Student: The target is a BlaI/MecI/CopY family transcriptional regulator from Dubosiella.

Target sequence: MKILTGREFEVMKVIWDANKSLSAGEIQNKLPDLSIYSVQQVLRKLLKDGFVYIEKSKIQVKALTRFFAPVIKESDYVHSFISPQSSFEIASWLIQETQDKEAIQRIEKLIREKKKEWESLDE

Starting nanobody, numbered sequentially along its chain: QVQLVESGGGSVQAGGSLRLSCAASGSTSSIKTYGWFRQAPGKEREGVAALLIEPGLTYYANSVKGRFTVSLDNAKNTVYLQMNSLKPEDTALYYCAASRLTFVDTLTVSNYAYWGQGTQVTVSA

Predicted starting complex, target first:
């Protein structure tokens, strides 16, 4: 998977942190150090490289406004670059540090499902 | 543990159509990506089409764009490849593939962990 540049990652981080698709203007509002032109250039490259897609388009203020959403999740991006051992260390750290009981319950469910899969392979 | 079984291959004259099916069984709820690949005799396996279940995006090799359509019936765990305007150069063994991961490089063979046995497509001039 292609490594994002610093500006590409900043734009992707804004998009990944949103719960909705975002226009270039909305992204730029979160990145005051970038011009709207720079945001648009970065978005064009991210679109070409497959990191974002245009989820919807609307006519706003006499122009077509495109709204961008991520193709892959942030976890998919990070997972593609880190080793299995580093992945284990991050998961262990998360389990040890979290205060979120619901997250622990979700992890426990995944462990049970994996053990079930192993049992069917042993037959 | 995911099993994939392709069907719908056969012989057809150039300009014809075929629809391939791929039935997925086993632990299918965690599949995030389906792909169709093909391999002609003496050639490397190449990506044809891919479908990302979430967000529901499809991808095609340039050689098949506008002619092939990938789709998913999620209730049946079956992915389809509709192949129209077939050409002799489409002759190959067609494979269904699946992954529990999502990728931006969706037509890359090494990204897929689960594979079917393949179904032959032969297009005569």
């Amino acid at each position: 998977m292609k490594i994002l540049t610093g500006r590409e990652f900043e734009v992707m981080k804004v998009i990944w942190d949103a719960n909705k698709s975002l226009s270039a203007g909305e992204i730029q509002n979160k990145l005051p150090d970038l011009s709207i032109y720079s945001v648009q250039q970065v978005l064009r490259k991210l679109l070409k490289d497959g990191f974002v897609y245009i989820e919807k388009s609307k006519i706003q203020v006499k122009a077509l406004t495109r709204f961008f959403a991520p193709v892959i999740k942030e976890s998919d991006y990070v997972h593609s670059f880190i080793s299995p051992q580093s992945s284990f260390e991050i998961a262990s750290w998360l389990i040890q540090e979290t205060q979120d009981k619901e997250a622990i319950q979700r992890i426990e469910k995944l462990i049970r499902e994996k053990k079930k899969e192993w049992e069917s392979l042993d037959e | 543990q995911v099993q994939l079984v392709e069907s719908g291959g056969g012989s057809v004259q150039a300009g014809g159509s075929l629809r391939l099916s791929c039935a997925a069984s086993g632990s299918t709820s965690s599949i995030k990506t389906y792909g169709w690949f093909r391999q002609a005799p003496g050639k490397e396996r190449e990506g044809v089409a891919a479908l990302l279940i979430e967000p529901g995006l499809t991808y095609y090799a340039n050689s098949v764009k506008g002619r092939f359509t990938v789709s998913l019936d999620n209730a049946k765990n079956t992915v389809y490849l509709q192949m129209n305007s077939l050409k002799p150069e489409d002759t190959a063994l067609y494979y269904c593939a699946a992954s529990r991961l999502t990728f931006v490089d969706t037509l890359t063979v090494s990204n897929y962990a689960y594979w079917g046995q393949g179904t032959q497509v032969t297009v005569s001039a």

Every structure and binding outcome here is a computed prediction, and none is measured.

What does K32D do in the nanobody's CDR1?

Tutor: Computed binding stays about level. K32 only grazes target D76. Aspartate forms a salt bridge with target K73 but brings its negative charge near D76, so attraction and repulsion may cancel. The starting design remains the reference, the best so far.

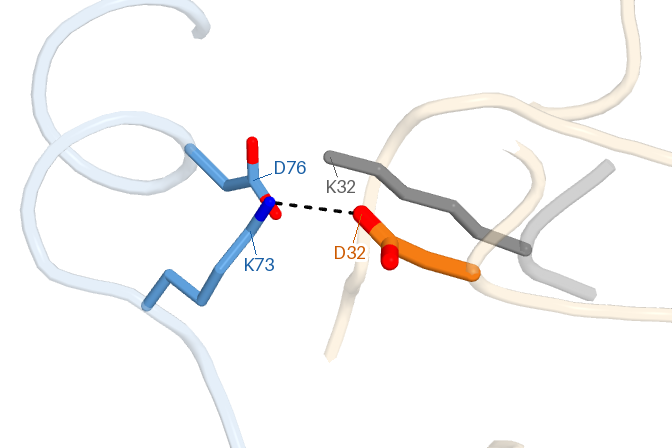
K32D beside target K73 and D76, with the old side chain gray, the new one orange and target residues blue. Each close-up shows one of several predicted models, with close polar atoms joined by dashes; the text counts only contacts that most of the models share.

Student: What about L52I with L57P, in CDR2?

Tutor: The pair is a poorer predicted binder and is dropped. L57 rests against target Y53 and V71, and L52 brushes V71, but the variant cannot be placed reliably. Proline may distort the loop, though either replacement could be responsible.

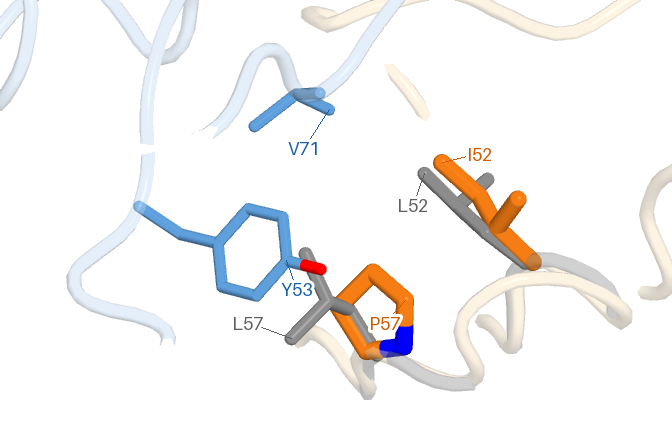
L52I and L57P laid onto the earlier pose, near target Y53 and V71.

Student: And P55I, in the same loop?

Tutor: It scores level with the reference, which stays. Isoleucine keeps proline's contact with target Y53 and reaches V71, while binder L57 loses V71. One hydrophobic contact seems to be traded for another.

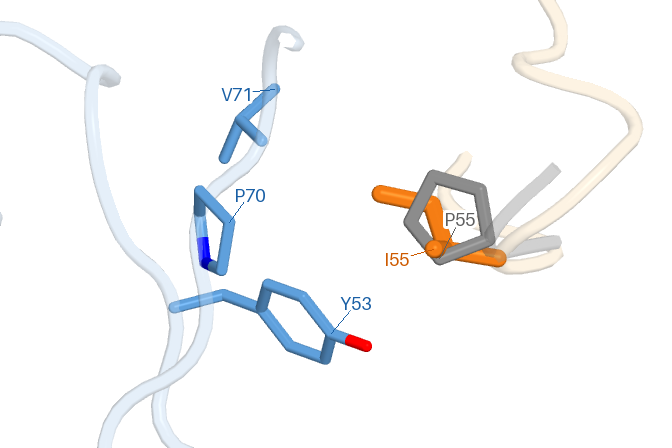
P55I with target Y53, P70 and V71.

Student: How do T102R and T106S fare in CDR3?

Tutor: They give a predicted gain, and this design becomes the reference. T102 lies against target I72. The longer arginine also reaches K73 and forms a salt bridge with D76, which may outweigh the like charge of K73. Position 106 has no lasting target contact either way, so arginine is the likelier contributor, though it is not isolated.

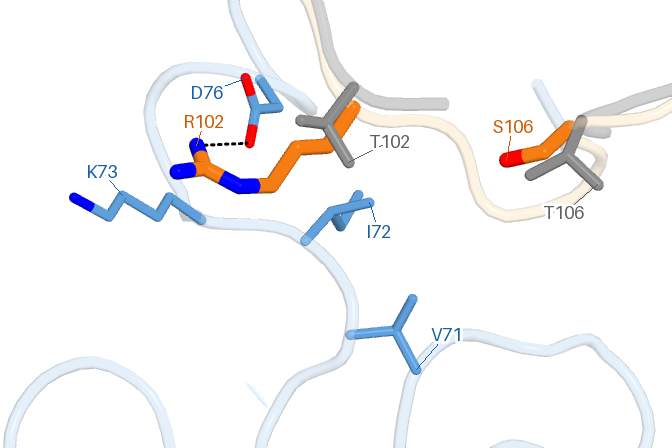
T102R and T106S, with target V71, I72, K73 and D76.

Student: What happens with R102T and F103P?

Tutor: Computed binding goes down sharply, so neither is kept. The variant has no dependable placement. Threonine removes the group that pairs with target D76, but the starting design tolerates it. That casts suspicion on proline: F103 only skims target M1, V71 and I72, yet may help shape CDR3.

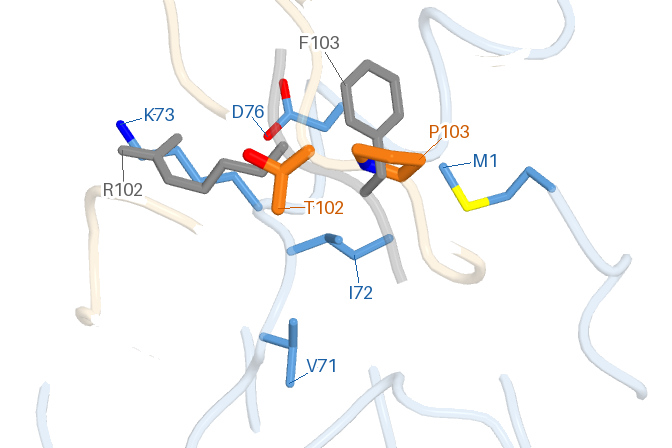
R102T and F103P, with target M1, V71, I72, K73 and D76.

Student: And R102S together with Y59N in CDR2?

Tutor: This design scores below the reference and is set aside. Serine keeps target I72 but loses K73 and D76, although binder K32 takes up a salt bridge with D76. Asparagine gives up tyrosine's faint touch on target V71. Either replacement could account for the loss.

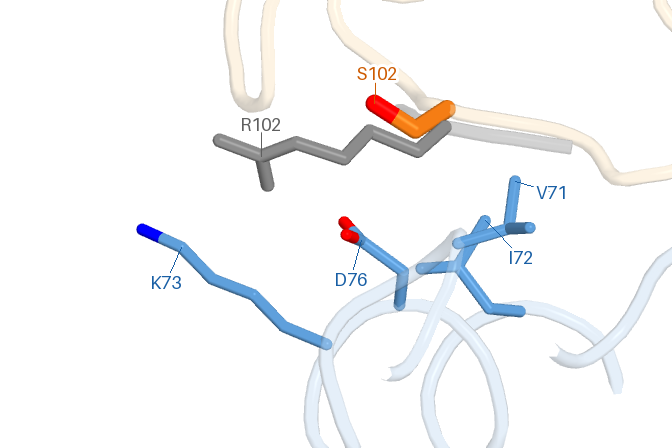
R102S with target V71, I72, K73 and D76.

Student: What about R102A with S27K in CDR1?

Tutor: There is no clear predicted change, and the reference stands. Alanine retains only a contact with target D76, which again pairs with binder K32. Where S27 hardly meets target E117, lysine forms a salt bridge, though near the like charge of target K114. Binder L52 settles against V71, and binder Q1 loses its backbone hydrogen bond to E117. The new contacts may compensate for losing arginine.

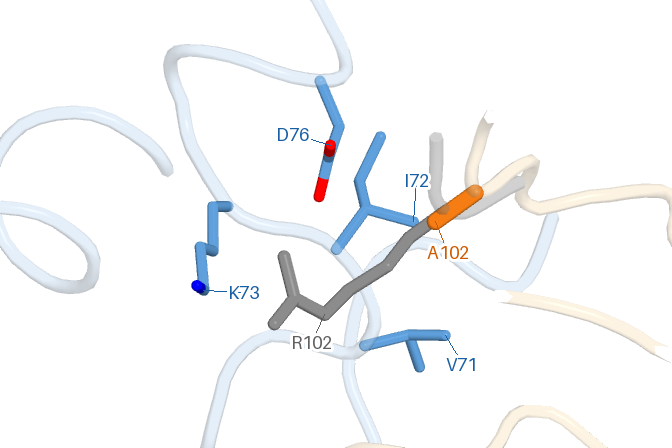
R102A with target V71, I72, K73 and D76.

Student: How does Y59E with R102W compare?

Tutor: It is a far poorer predicted binder, with no trustworthy placement, and is discarded. Tryptophan is bulky and cannot form arginine's salt bridge with target D76, while glutamate puts a charge where tyrosine brushes hydrophobic V71. Both are plausible causes.

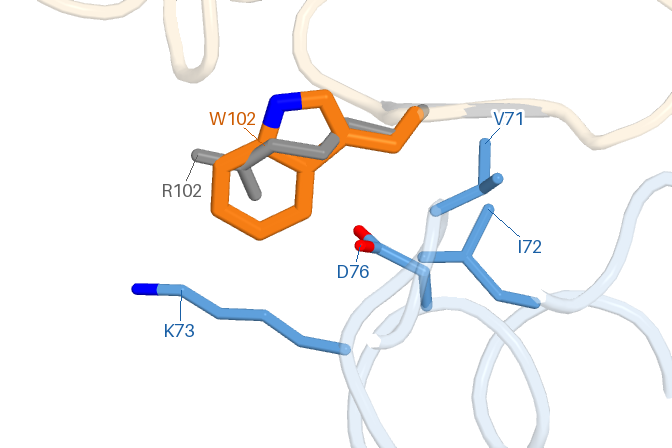
R102W laid onto the earlier pose, near target V71, I72, K73 and D76.

Student: What do L101F and V104I do in CDR3?

Tutor: The modelled interaction gets stronger, and both join the reference. Like leucine, phenylalanine sits against target H79, now offering a flat ring. Isoleucine keeps valine's contacts with target G50, F51 and I72 and extends to M1 and K2. Its extra carbon may fill this largely hydrophobic patch better, but the two contributions cannot be separated.

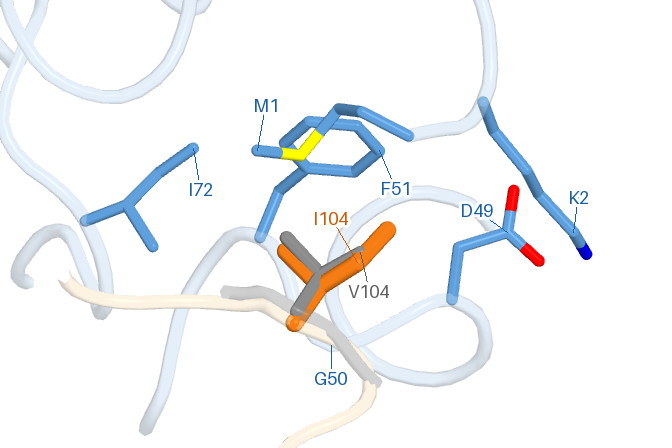
V104I with target M1, K2, D49, G50, F51 and I72.

Student: And S27V with F103Y?

Tutor: That is a predicted loss, so the reference holds. Valine meets target E117, where serine has no steady contact here. Tyrosine brushes target M1, I72 and H79, much as phenylalanine brushes V71 and I72. These contacts do not explain the decline.

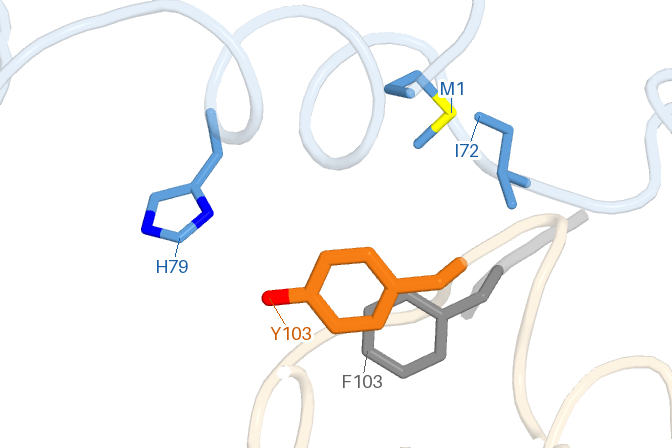
F103Y with target M1, I72 and H79.

Student: What comes of F103N with I104R?

Tutor: It scores far below the reference and is not adopted. Its position on the target is uncertain. Asparagine removes the ring that grazes target V71 and I72, and arginine brings a long, charged side chain to the patch around F51 and I72. Losing hydrophobic character at either position could be costly.

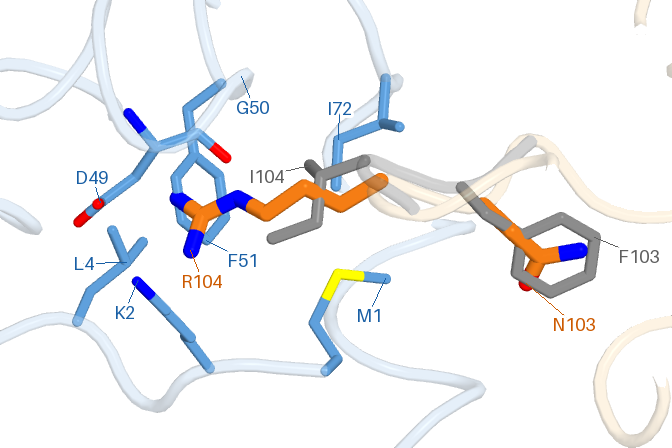
F103N and I104R laid onto the earlier pose, near target M1, K2, L4, D49, G50, F51 and I72.

Student: And F101Y with I104F?

Tutor: The modelled interaction gets much weaker, and the reference is unchanged. Again no reliable arrangement emerges. A rigid ring may not fit where I104 nestles against target G50, F51 and I72, or tyrosine's hydroxyl may be unwelcome near H79.

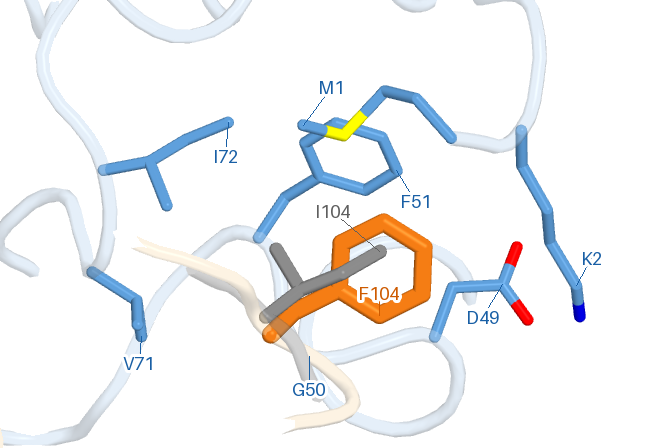
I104F with target M1, K2, D49, G50, F51, V71 and I72.

Student: What does K32D do on the current reference?

Tutor: Computed binding goes up, and the replacement is carried forward. K32 has no steady target contact here, whereas aspartate again pairs with target K73, close to D76. Binder F101 gains contact with D76, and binder R102 trades its salt bridge to D76 for a hydrogen bond to the backbone of V71. The same replacement is neutral in the starting design, so its value appears to depend on the altered CDR3.

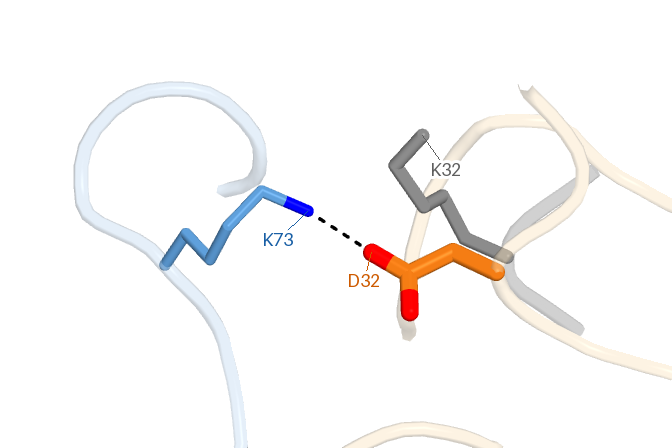
K32D with target K73.

Student: How about S29V, also in CDR1?

Tutor: The prediction is essentially unchanged, so serine stays. Neither side chain makes a lasting contact with the target, which probably leaves valine's hydrophobic surface nothing to cover.

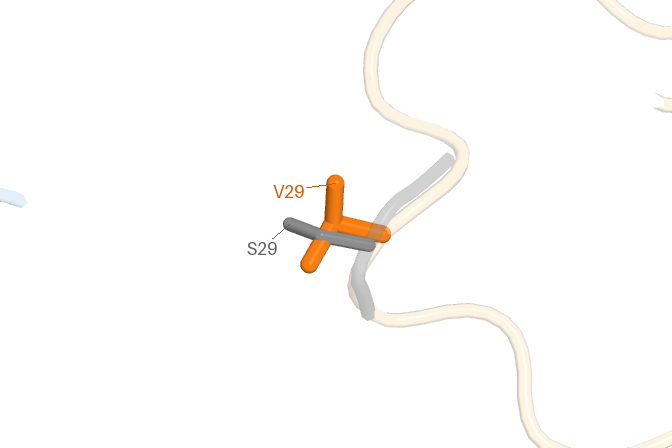
S29V, with no target residue close enough to be drawn.

Student: And P55M in CDR2?

Tutor: It brings a large predicted loss and is left out. Methionine keeps proline's contact with target Y53 and adds V71, while binder F101 loses D76. Isoleucine reaches the same target residues without penalty in the starting design, so these contacts do not readily explain the size of the drop.

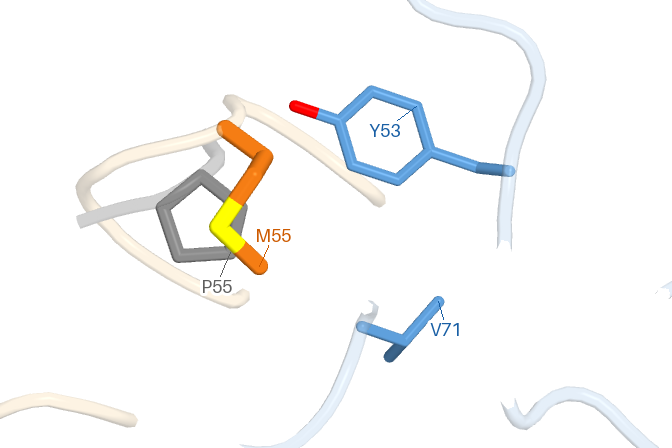
P55M with target Y53 and V71.

Student: What about D32E with F103P?

Tutor: Computed binding falls steeply, and neither is retained. Glutamate preserves the salt bridge to target K73, and proline grazes I72 as phenylalanine does, but binder I104 loses target G50. Both designs containing F103P fare badly, which suggests that proline disturbs CDR3, although it never appears alone.

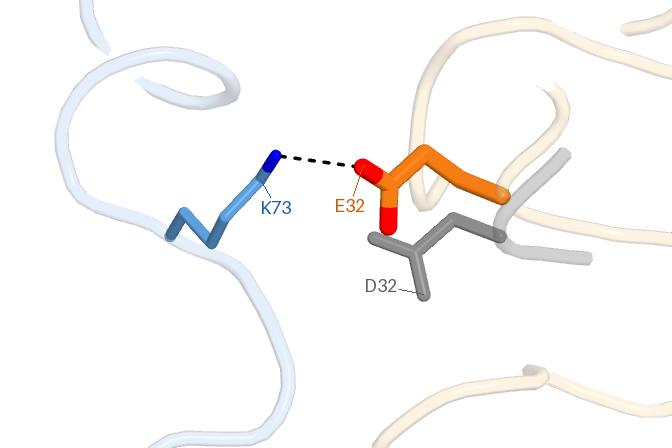
D32E with target K73.

Student: Which design comes out best overall?

Tutor: The one carrying K32D, L101F, T102R, V104I and T106S. It is a far better predicted binder than the start, with moderate confidence in its modelled interface.

Its sequence is: QVQLVESGGGSVQAGGSLRLSCAASGSTSSIDTYGWFRQAPGKEREGVAALLIEPGLTYYANSVKGRFTVSLDNAKNTVYLQMNSLKPEDTALYYCAASRFRFIDSLTVSNYAYWGQGTQVTVSA

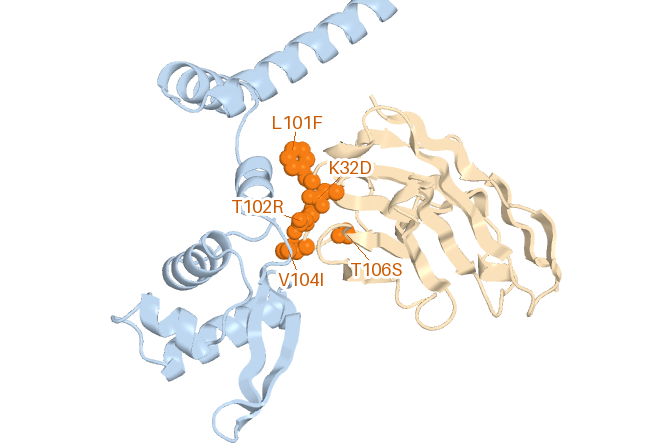
The whole final complex, with the target pale blue, the binder pale orange and side chains that differ from the start as orange spheres.

Student: So what does this target want from a binder?

Tutor: The predictions favor a largely hydrophobic CDR3 with well-placed charges alongside. Binder position 104 suits a branched aliphatic side chain, such as isoleucine, against target M1, G50, F51 and I72. Position 101 suits phenylalanine against the helical residues D76 and H79. Arginine at 102 stretches along I72, K73 and D76 and hydrogen-bonds to the backbone of V71, though alanine holds level when paired with S27K. With this CDR3, aspartate at 32 is favored opposite target K73. In CDR2, P55 and L57 cover the strand residue Y53, with L57 also on V71, while framework Q1 rests against target E117.

The predictions disfavor methionine at 55. They also caution against proline at 57 or 103, tyrosine or asparagine at 103, tryptophan at 102, arginine or phenylalanine at 104, tyrosine at 101 and replacing Y59, though each of those warnings comes from paired replacements and is less certain.